# Side-chain choices in a helical minibinder against a Coriobacteriia cofactor biosynthesis protein

Target sequence: MYLPVIRRSPMRIAIPVETDQGLDAPRSGHFGHAAYFTIATVEDGAVTSVESVKNVEHDECGCGGVIQHALDQNIDAIIATGMGMPPYSRFTAGGVAVYAERETPIAGDVLKKFLAGDVEPMDPNAACRH

Starting binder, 87 residues: MSRRERERRERIELLETEMRVARELMRWARETLRQLERQMRALARMGGAGAAELREVTGLYRNLLAKYRRLRRDLRSAQAEMREVKA

This is the structural model for those sequences.
């Protein structure tokens, strides 16, 4: 049976990681120094694709180039271990929701936790120094 | 359990996940839109001294509002499908 397009817009979730192993990749402790972003596309409540996007060099003005690179990936949310107020402000101004989760070491496991509603939005008042 | 029953339960779970994520992102977007509105009002009070930054923040506001509207549209679509599945 053919079903016409009833799909809603995909949601793209970025997770800073250390390798190009997609959902198997170990998470990075700092998004600005992460070697890759794992980007999961969620459609109709399911993960339909996974990309590994190589990060750019951390610039002398902090994470500015890394932030813009992540924004260029057309993401809706980022699940980091944390970040300072300047990158938080840049992501939110770019239309990206920021989540902080620091206990789960593997990208796929934190994504599953996020989809279950078990990852809290980052509290801007608790932002780390960056 | 029949194949039809399994497929229905699986679809409900997927819709619940989609609605949960959309609601979270909409909540964040509403709060952020309110923050941008406050920033725009403050910049407007500065007159010409704030004009360039006001244009930039207004652009960001419009982009986020468009995203919020897409999320709302998608949430309503998912809710409508949930009602059909549960009917």
């Amino acid at each position: 049976m053919y079903l016409p397009v009833i799909r809603r817009s995909p949601m793209r979730i970025a997770i800073p990681v250390e390798t190009d192993q997609g959902l198997d990749a170990p998470r990075s402790g700092h998004f600005g120094h992460a070697a890759y972003f794992t980007i999961a596309t969620v459609e109709d409540g399911a993960v339909t694709s996974v990309e590994s996007v190589k990060n750019v060099e951390h610039d002398e003005c902090g994470c500015g180039g890394v932030i813009q690179h992540a924004l260029d990936q057309n993401i809706d949310a980022i699940i980091a271990t944390g970040m300072g107020m300047p990158p938080y402000s840049r992501f939110t101004a770019g239309g990206v929701a920021v989540y902080a989760e620091r206990e789960t070491p593997i990208a796929g496991d934190v994504l599953k936790k996020f989809l279950a509603g078990d990852v809290e939005p980052m509290d801007p008042n608790a932002a780390c120094r960056h | 359990m029949s194949r039809r029953e399994r497929e229905r339960r699986e679809r409900i779970e997927l819709l619940e996940t989609e609605m949960r994520v959309a609601r979270e992102l909409m909540r964040w977007a509403r709060e952020t839109l309110r923050q941008l509105e406050r920033q725009m009002r403050a910049l407007a009070r500065m007159g010409g001294a704030g004009a360039a930054e006001l244009r930039e923040v207004t652009g960001l506001y419009r982009n986020l509002l468009a995203k919020y509207r897409r999320l709302r549209r998608d949430l309503r679509s998912a809710q409508a499908e949930m009602r059909e599945v549960k009917a």

The target was a dinitrogenase iron-molybdenum cofactor biosynthesis domain-containing protein from Coriobacteriia, or possibly one domain of it. The site combined a hydrophobic patch around target M11, A97 and F114 with charged residues, notably R8, D44 and D76. Binder helix 1 ran from the target's D44–G45 loop across the patch to its T92, while helix 2 reached target A93, D76 and the R8–S9 loop.

All structures and binding changes here are computational predictions, not experimental observations. Each candidate was built on the current lead, meaning the best design up to that point, and compared with it.

## The central patch and its flanking loops

With L25→Y + K67→Y, predicted binding deteriorated sharply versus the starting design. Binder L25 had rested against target M11, while K67 had formed a salt bridge with target D76 and a hydrogen bond to the backbone of G95. The candidate could not be placed reliably on the target. A tyrosine at 25 may have crowded the patch, and one at 67 could not supply lysine's charge, but the two effects could not be separated.

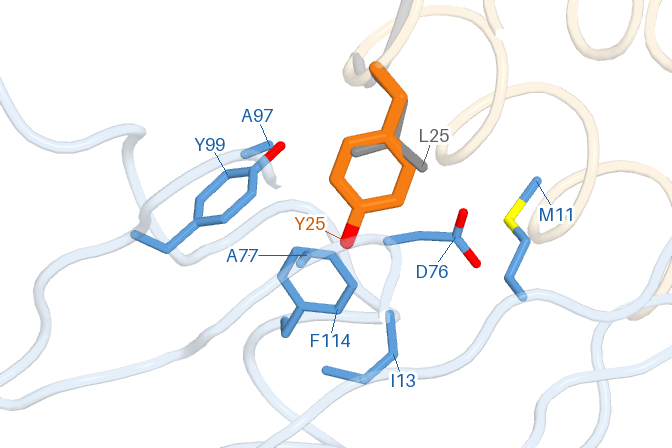
L25→Y, laid onto the earlier design's pose, with the old side chain in gray, the new one in orange and target residues including M11, D76 and A97 in blue. Here and below, any dashes link polar atoms that lie close in one sampled model; the text follows the consensus of the predictions, so the two can differ.

D74→W came out as strongly affinity-reducing in the model. The aspartate had lain against target R8 and hydrogen-bonded to both the backbone and side chain of S9. No dependable binding geometry emerged for the mutant. A plausible reading is that a bulky indole did not fit where a short polar side chain had approached the loop so closely.

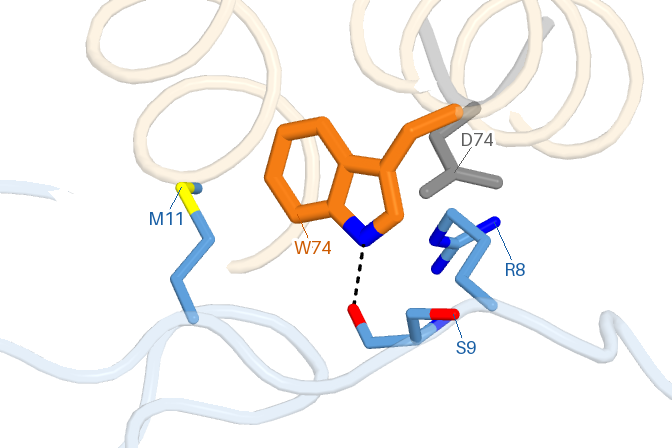
D74→W beside target R8, S9 and M11.

For L14→F + D74→S, the computed verdict was a large loss. Binder L14 had covered target G45 and A46, and D74 had held the R8–S9 loop. The pair put a rigid ring against one loop and removed a negative charge from beside the other. With the resulting pose uncertain, neither mutation could be singled out, and the starting design remained the current lead.

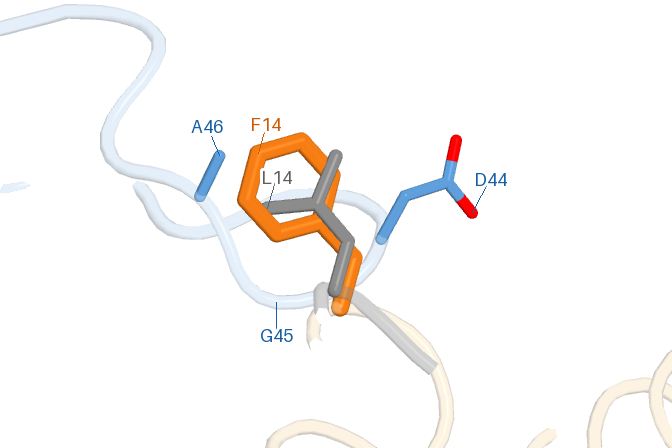
L14→F beside target D44, G45 and A46.

From what the model said, W28→A likely enhanced binding. The tryptophan had spread over target T92, G95, V96 and A97, whereas alanine touched only A97. Binder D74 also lost its hydrogen bond to the side chain of target S9. A smaller footprint does not itself explain a gain, though the large ring may have kept the helix from seating comfortably. This candidate became the current lead.

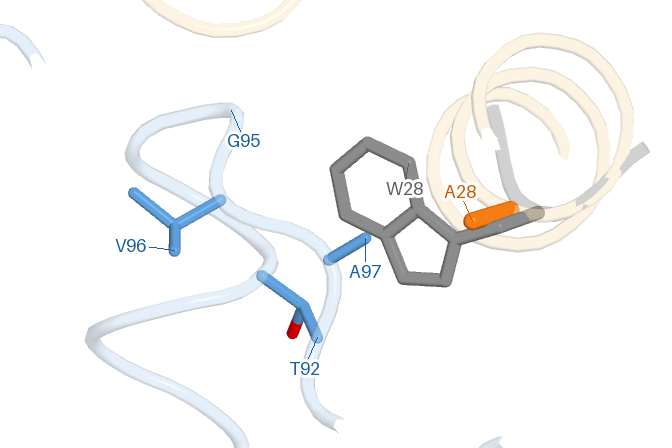
W28→A with target T92, G95, V96 and A97.

As a result of L25→K + L64→F, much of the predicted affinity was lost. Binder L25 had contacted target M11, while L64 had only grazed T92 and G95. The model found no convincing placement for the candidate. Burying a lysine's charge in a hydrophobic patch is usually costly, making position 25 a reasonable suspect, although the larger ring at 64 could also have contributed.

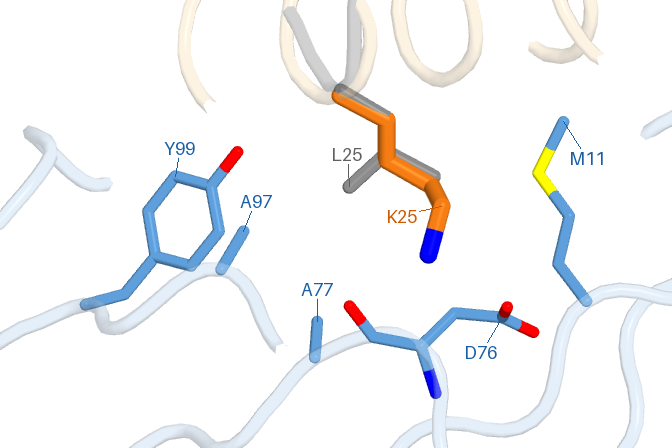
L25→K, overlaid on the earlier design's pose, near target M11, D76, A97 and Y99.

With L14→T, modelled binding fell far below that of the current lead. Leucine had sat against target A46, but threonine contacted D44 instead. Binder T17, E18 and R20 lost their packing against target G45, R8 and A116, respectively. Hydrogen bonds gained from binder E24 to target Y99 and from binder D74 to target S9 evidently did not compensate. The leucine's shape and nonpolar reach may have helped position this whole stretch of helix 1.

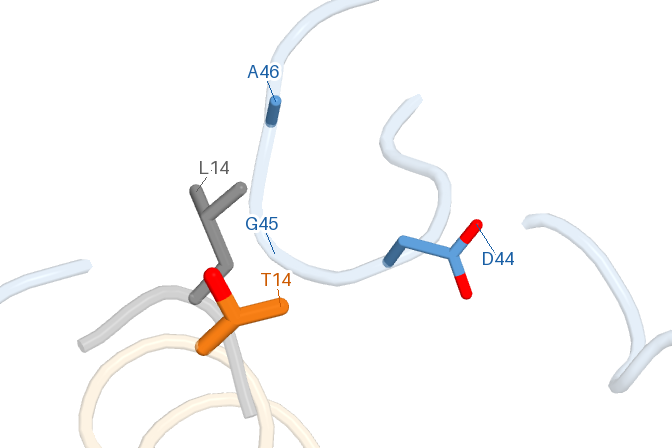
L14→T next to target D44, G45 and A46.

V21→L was classed as affinity-enhancing by the prediction. Both side chains contacted target M11 and F114, so no new partner accounted for the improvement. Leucine reaches farther and favors a helix more than valine does, and either property could have helped in this background. The mutation joined W28→A in the current lead.

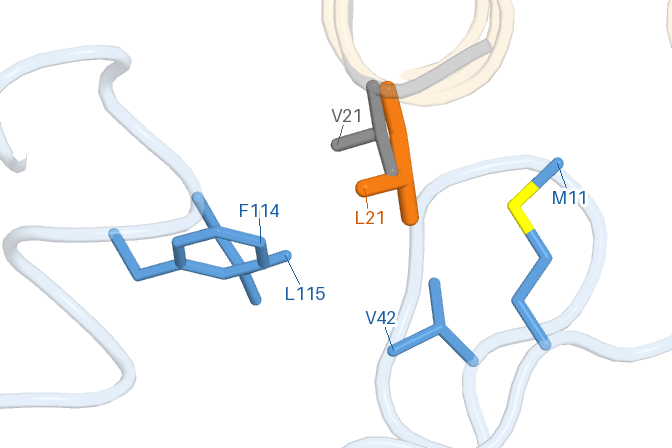
V21→L among target M11, V42, F114 and L115.

The predicted verdict on A78→W was a loss. Alanine had touched target R8, and tryptophan kept that contact while also reaching M11. Across on helix 1, binder E18 lost its salt bridge and packing with target R8, binder L14 shifted from target A46 to G45, and binder R11 gained a salt bridge with target D44. The ring seemed to buy its extra contact by disturbing a better arrangement around the target arginine.

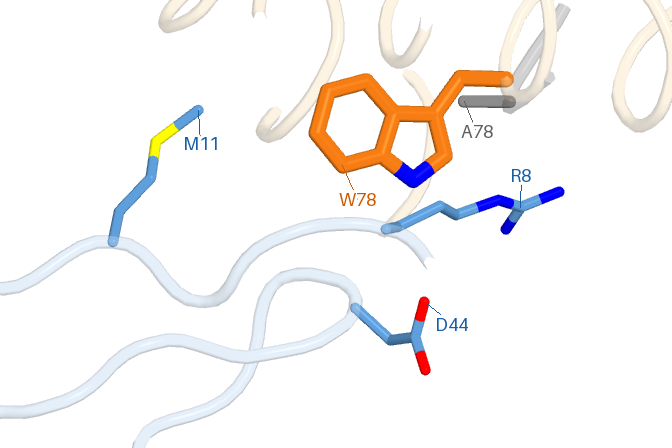
A78→W with target R8, M11 and D44.

According to the model, R20→T + L25→K likely diminished binding severely. Binder R20 had hydrogen-bonded to the backbone of target L115 and lain along A116 and G117, while L25 had touched target M11 and D76. The new complex was too uncertain to read contacts from. Threonine probably lacked arginine's reach, and lysine again brought charge to the patch. Every candidate that replaced L25 had fared badly, but each had carried a second mutation.

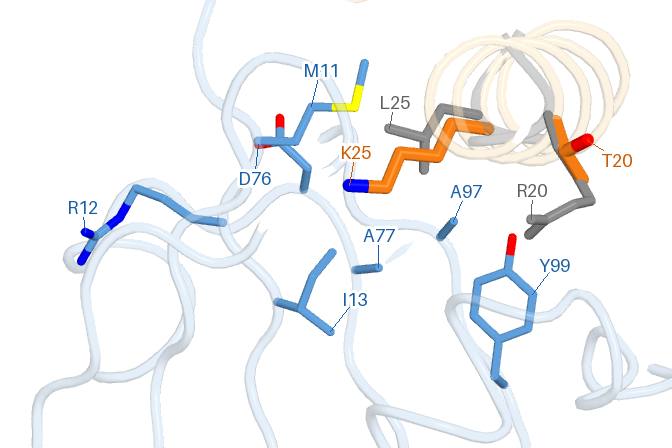
R20→T + L25→K, superimposed on the earlier design's pose, with target residues including M11, I13, D76 and Y99.

## Around the rim of the site

With L60→Y, predicted binding held roughly steady. Leucine had only brushed target A93 in the current lead, and tyrosine made fuller contact with it, while binder L25 lost its contact with target D76. Covering a little more of a peripheral alanine apparently offered no net benefit, and the mutation was not kept.

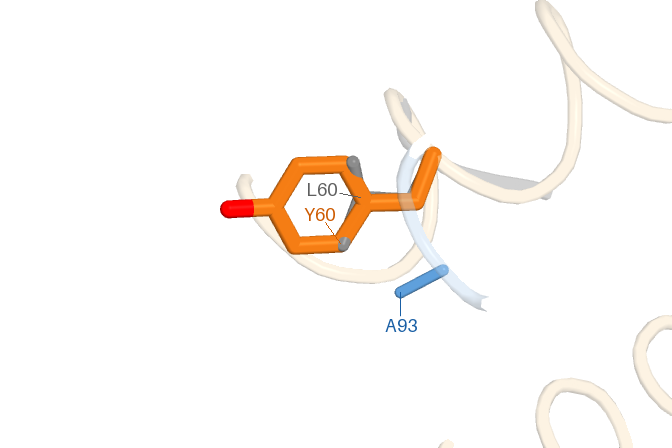
L60→Y opposite target A93.

E18→L + A66→R fell into the strongly affinity-reducing class in the prediction. Binder E18 had contacted target R8 and D44, forming a salt bridge with the first while sitting near the like charge of the second. Binder A66 had made no consistent contact. The candidate gave no trustworthy pose. A branched hydrophobe may have sat poorly between two charged residues, but the cost could not be pinned on that, on the missing salt bridge or on the added arginine.

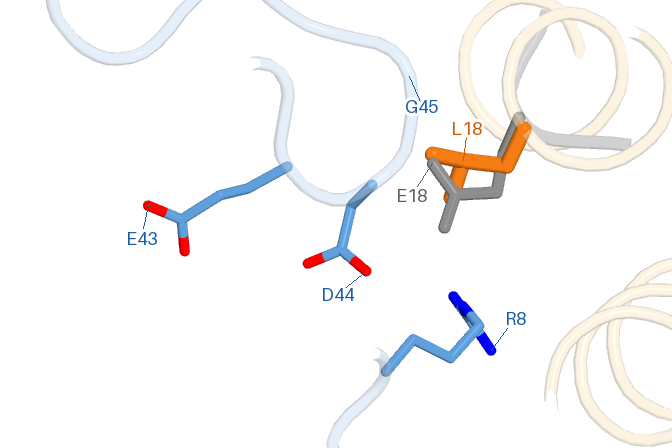
E18→L, placed on the earlier design's pose, beside target R8, E43, D44 and G45.

For L60→Q, the model's verdict was neutral. Glutamine skimmed target A93 just as leucine had, and binder R20 lost its contact with target G117. Aliphatic, aromatic and polar side chains had now performed about equally at 60, suggesting that this position contributed little. The current lead kept its leucine.

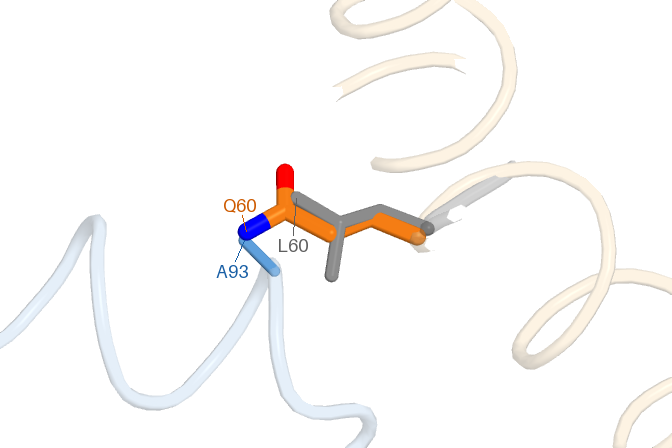
L60→Q opposite target A93.

Going by the model, L21→I + D74→E likely weakened binding a great deal. Isoleucine retained the contacts with target M11 and F114. Glutamate kept those with target R8 and the S9 backbone, and added packing and a side-chain hydrogen bond with S9. Binder R20 left target A116 and bonded to the backbone of F114. These contacts did not explain so large a drop. Isoleucine's branching near the backbone or glutamate's extra length might have introduced strain.

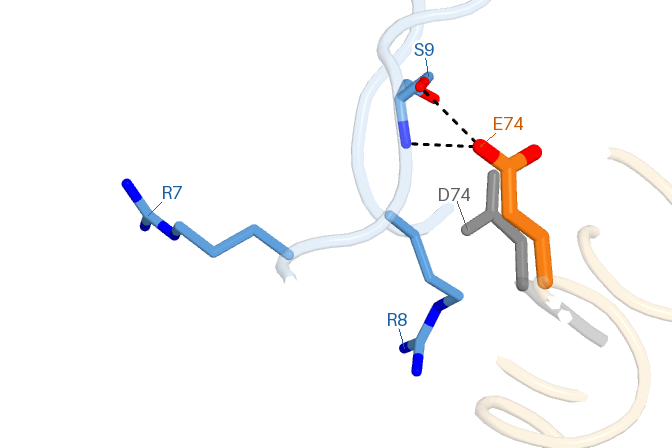
D74→E alongside target R7, R8 and S9.

## The surface around target Y99, D76 and S9

As a result of E24→M + L71→Y, predicted affinity was gained. Binder E24 had hardly reached target Y99, whereas methionine settled against both Y99 and F114. Binder L71 had made only glancing contact with target M11, whereas tyrosine packed against M11 and D76 and hydrogen-bonded to D76. Binder K67 also gained a hydrogen bond to the backbone of target I75 and packing against G95.

Both mutations made chemical sense, since a flexible thioether suits aromatic neighbors and tyrosine can cover a nonpolar surface while offering its hydroxyl to a carboxylate. Neither was tested alone, so the credit belonged to the pair, and both entered the current lead.

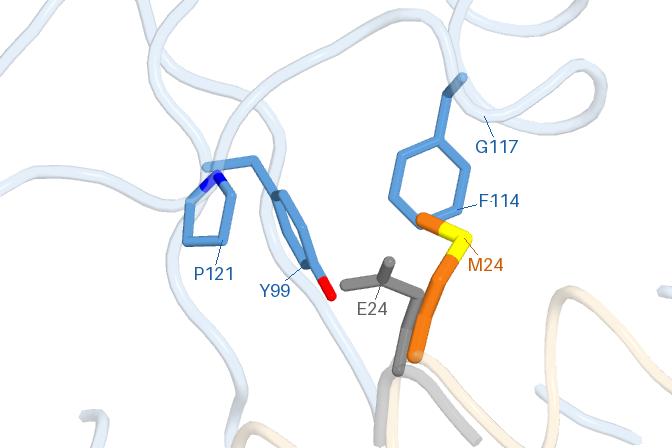
E24→M with target Y99, F114, G117 and P121.

With R70→K, computed binding stayed about level with the current lead. Arginine had been at the limit of contact with target S9, while lysine lay against it and formed a salt bridge with target D76. That aspartate already had binder K67 and Y71 as partners, which may explain why another added little. The mutation was not carried forward.

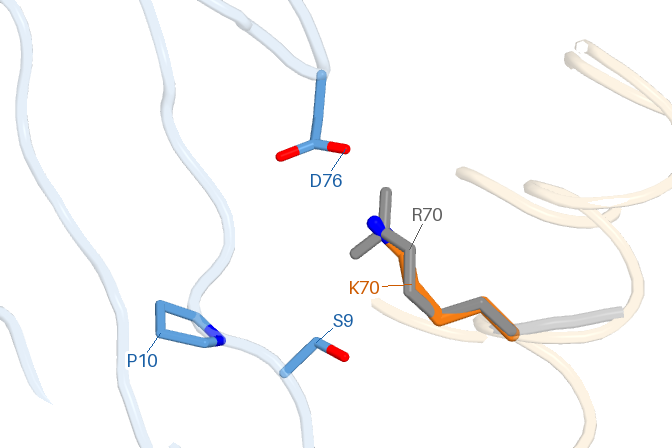
R70→K near target S9, P10 and D76.

D74→S on its own was predicted to be affinity-neutral. Serine preserved the contact with target R8 and the hydrogen bond to the S9 backbone, although binder E18 lost its salt bridge with R8. A short polar side chain therefore seemed sufficient at 74, with or without a charge. This also cast suspicion on L14→F in the earlier pairing, though the background had since changed. The current lead retained D74.

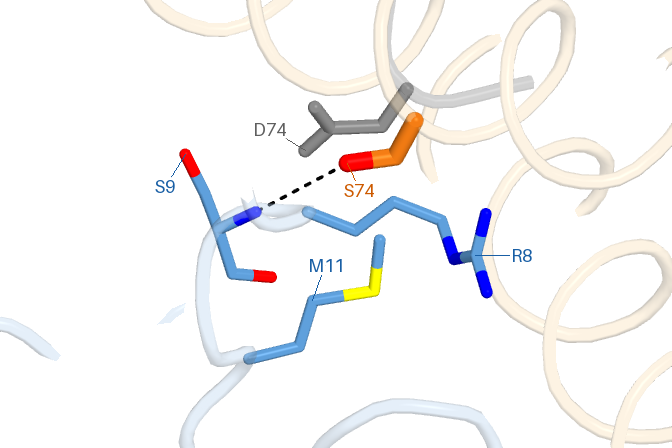
D74→S beside target R8, S9 and M11.

## Helix 1 between target F114 and the D44 loop

The computed verdict on T17→V + A22→L was neutral. Valine kept threonine's contact with target G45 and added L115, while leucine firmed up a marginal contact with target M11. Binder L21 also reached target I13, but E18 lost its hydrogen bonds to the backbone of target D44 and G45. The added nonpolar contact and the lost polar bonds may have cancelled, and neither mutation was kept.

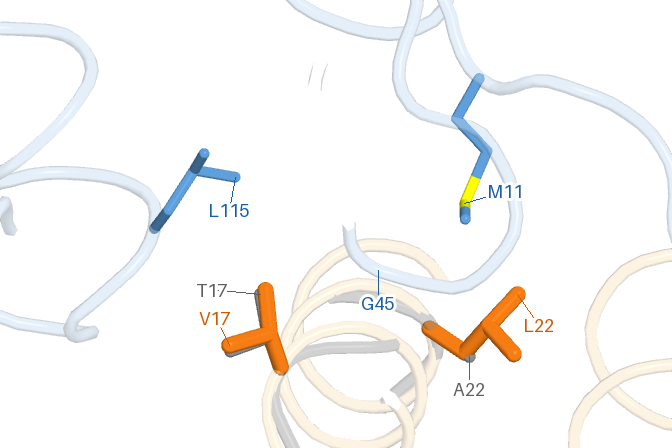
T17→V + A22→L with target M11, G45 and L115.

From the model's account, L21→V likely had little effect on binding. Leucine had touched target M11, V42 and F114, while valine touched M11 and L115, and binder M24 gained contact with target G117. Leucine had been favored over valine earlier, so its advantage appeared to depend on its neighbors. With binder M24 and Y71 now also covering target F114 and M11, the longer side chain may have mattered less. L21 stayed in the current lead.

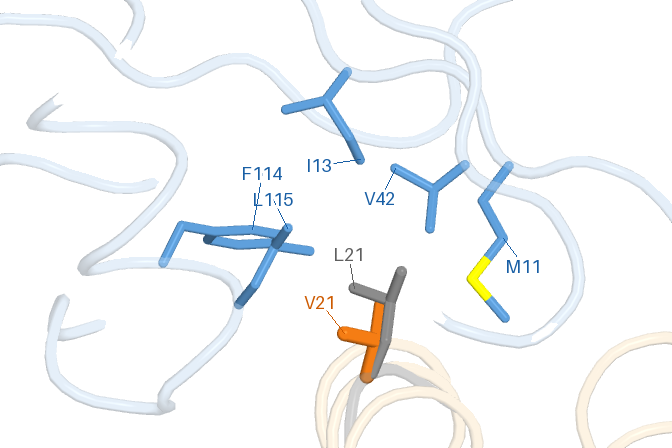
L21→V among target M11, I13, V42, F114 and L115.

As a result of E18→A + R72→E, predicted affinity was neither clearly gained nor lost. Alanine still touched target D44 but gave up glutamate's salt bridge with R8 and its backbone hydrogen bonds. Binder position 72 had no stable target contact before or after. Relief of the repulsion with target D44 may have compensated, along with a new salt bridge from binder R11 to D44 and a hydrogen bond from binder D74 to target S9. The pair was not kept, but it suggested that losing the glutamate was not enough to explain the result of E18→L + A66→R.

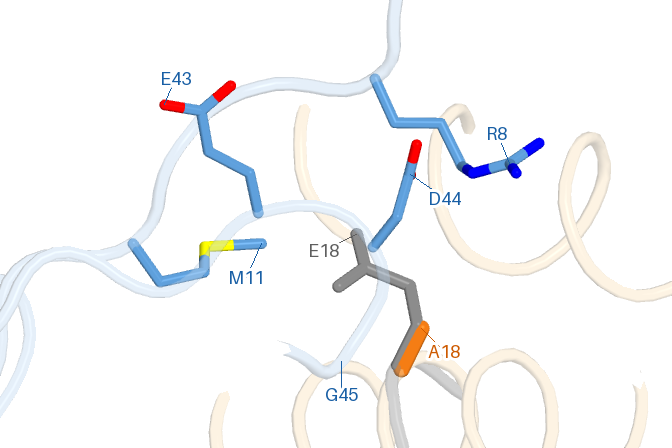
E18→A near target R8, M11, D44 and G45.

## The interface as a whole

The best design of the series carried W28→A + V21→L + E24→M + L71→Y. Its predicted binding was far better than that of the starting design, and its interface was modelled with confidence.

Final binder: MSRRERERRERIELLETEMRLARMLMRAARETLRQLERQMRALARMGGAGAAELREVTGLYRNLLAKYRRYRRDLRSAQAEMREVKA

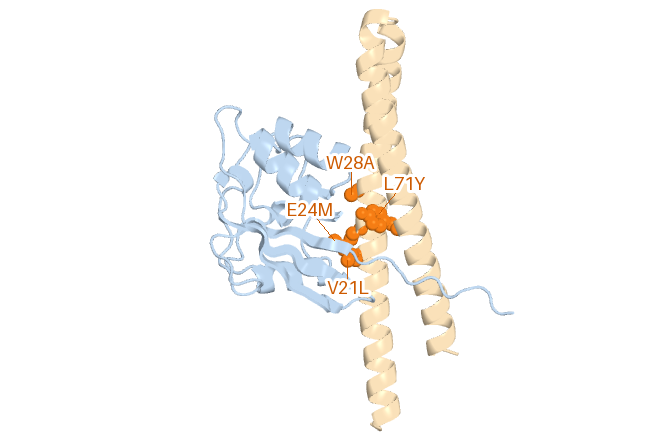
The whole final complex, with the target in pale blue, the binder in pale orange and the side chains that differ from the start as orange spheres.

The predictions favored a binder that covered target M11, Y99 and F114 with nonpolar side chains. That meant leucine at binder position 25, leucine at 21 (or valine once the surroundings were filled), and methionine at 24 together with tyrosine at 71. Alanine suited position 28 better than tryptophan, and leucine at 14 appeared to steady helix 1 against target A46.

Around that core, the favored design used binder K67 and Y71 to engage target D76, and binder R20 to reach the backbone of target L115. A short aspartate or serine served at 74, with binder S77, A78 and E81 helping to enclose target R8. Binder position 60 was permissive, 70 accepted lysine, and 17, 18 and 22 each tolerated a substitution as part of a pair.

The clearest things to avoid were tryptophan at 28, 74 or 78 and threonine at 14. Replacing L25, R20 or K67 also looked risky, as did F14, L18, I21 and E74, although that evidence came only from double mutants. Extra contact alone was a poor guide, since several candidates added it with no predicted benefit, while trimming position 28 improved predicted binding.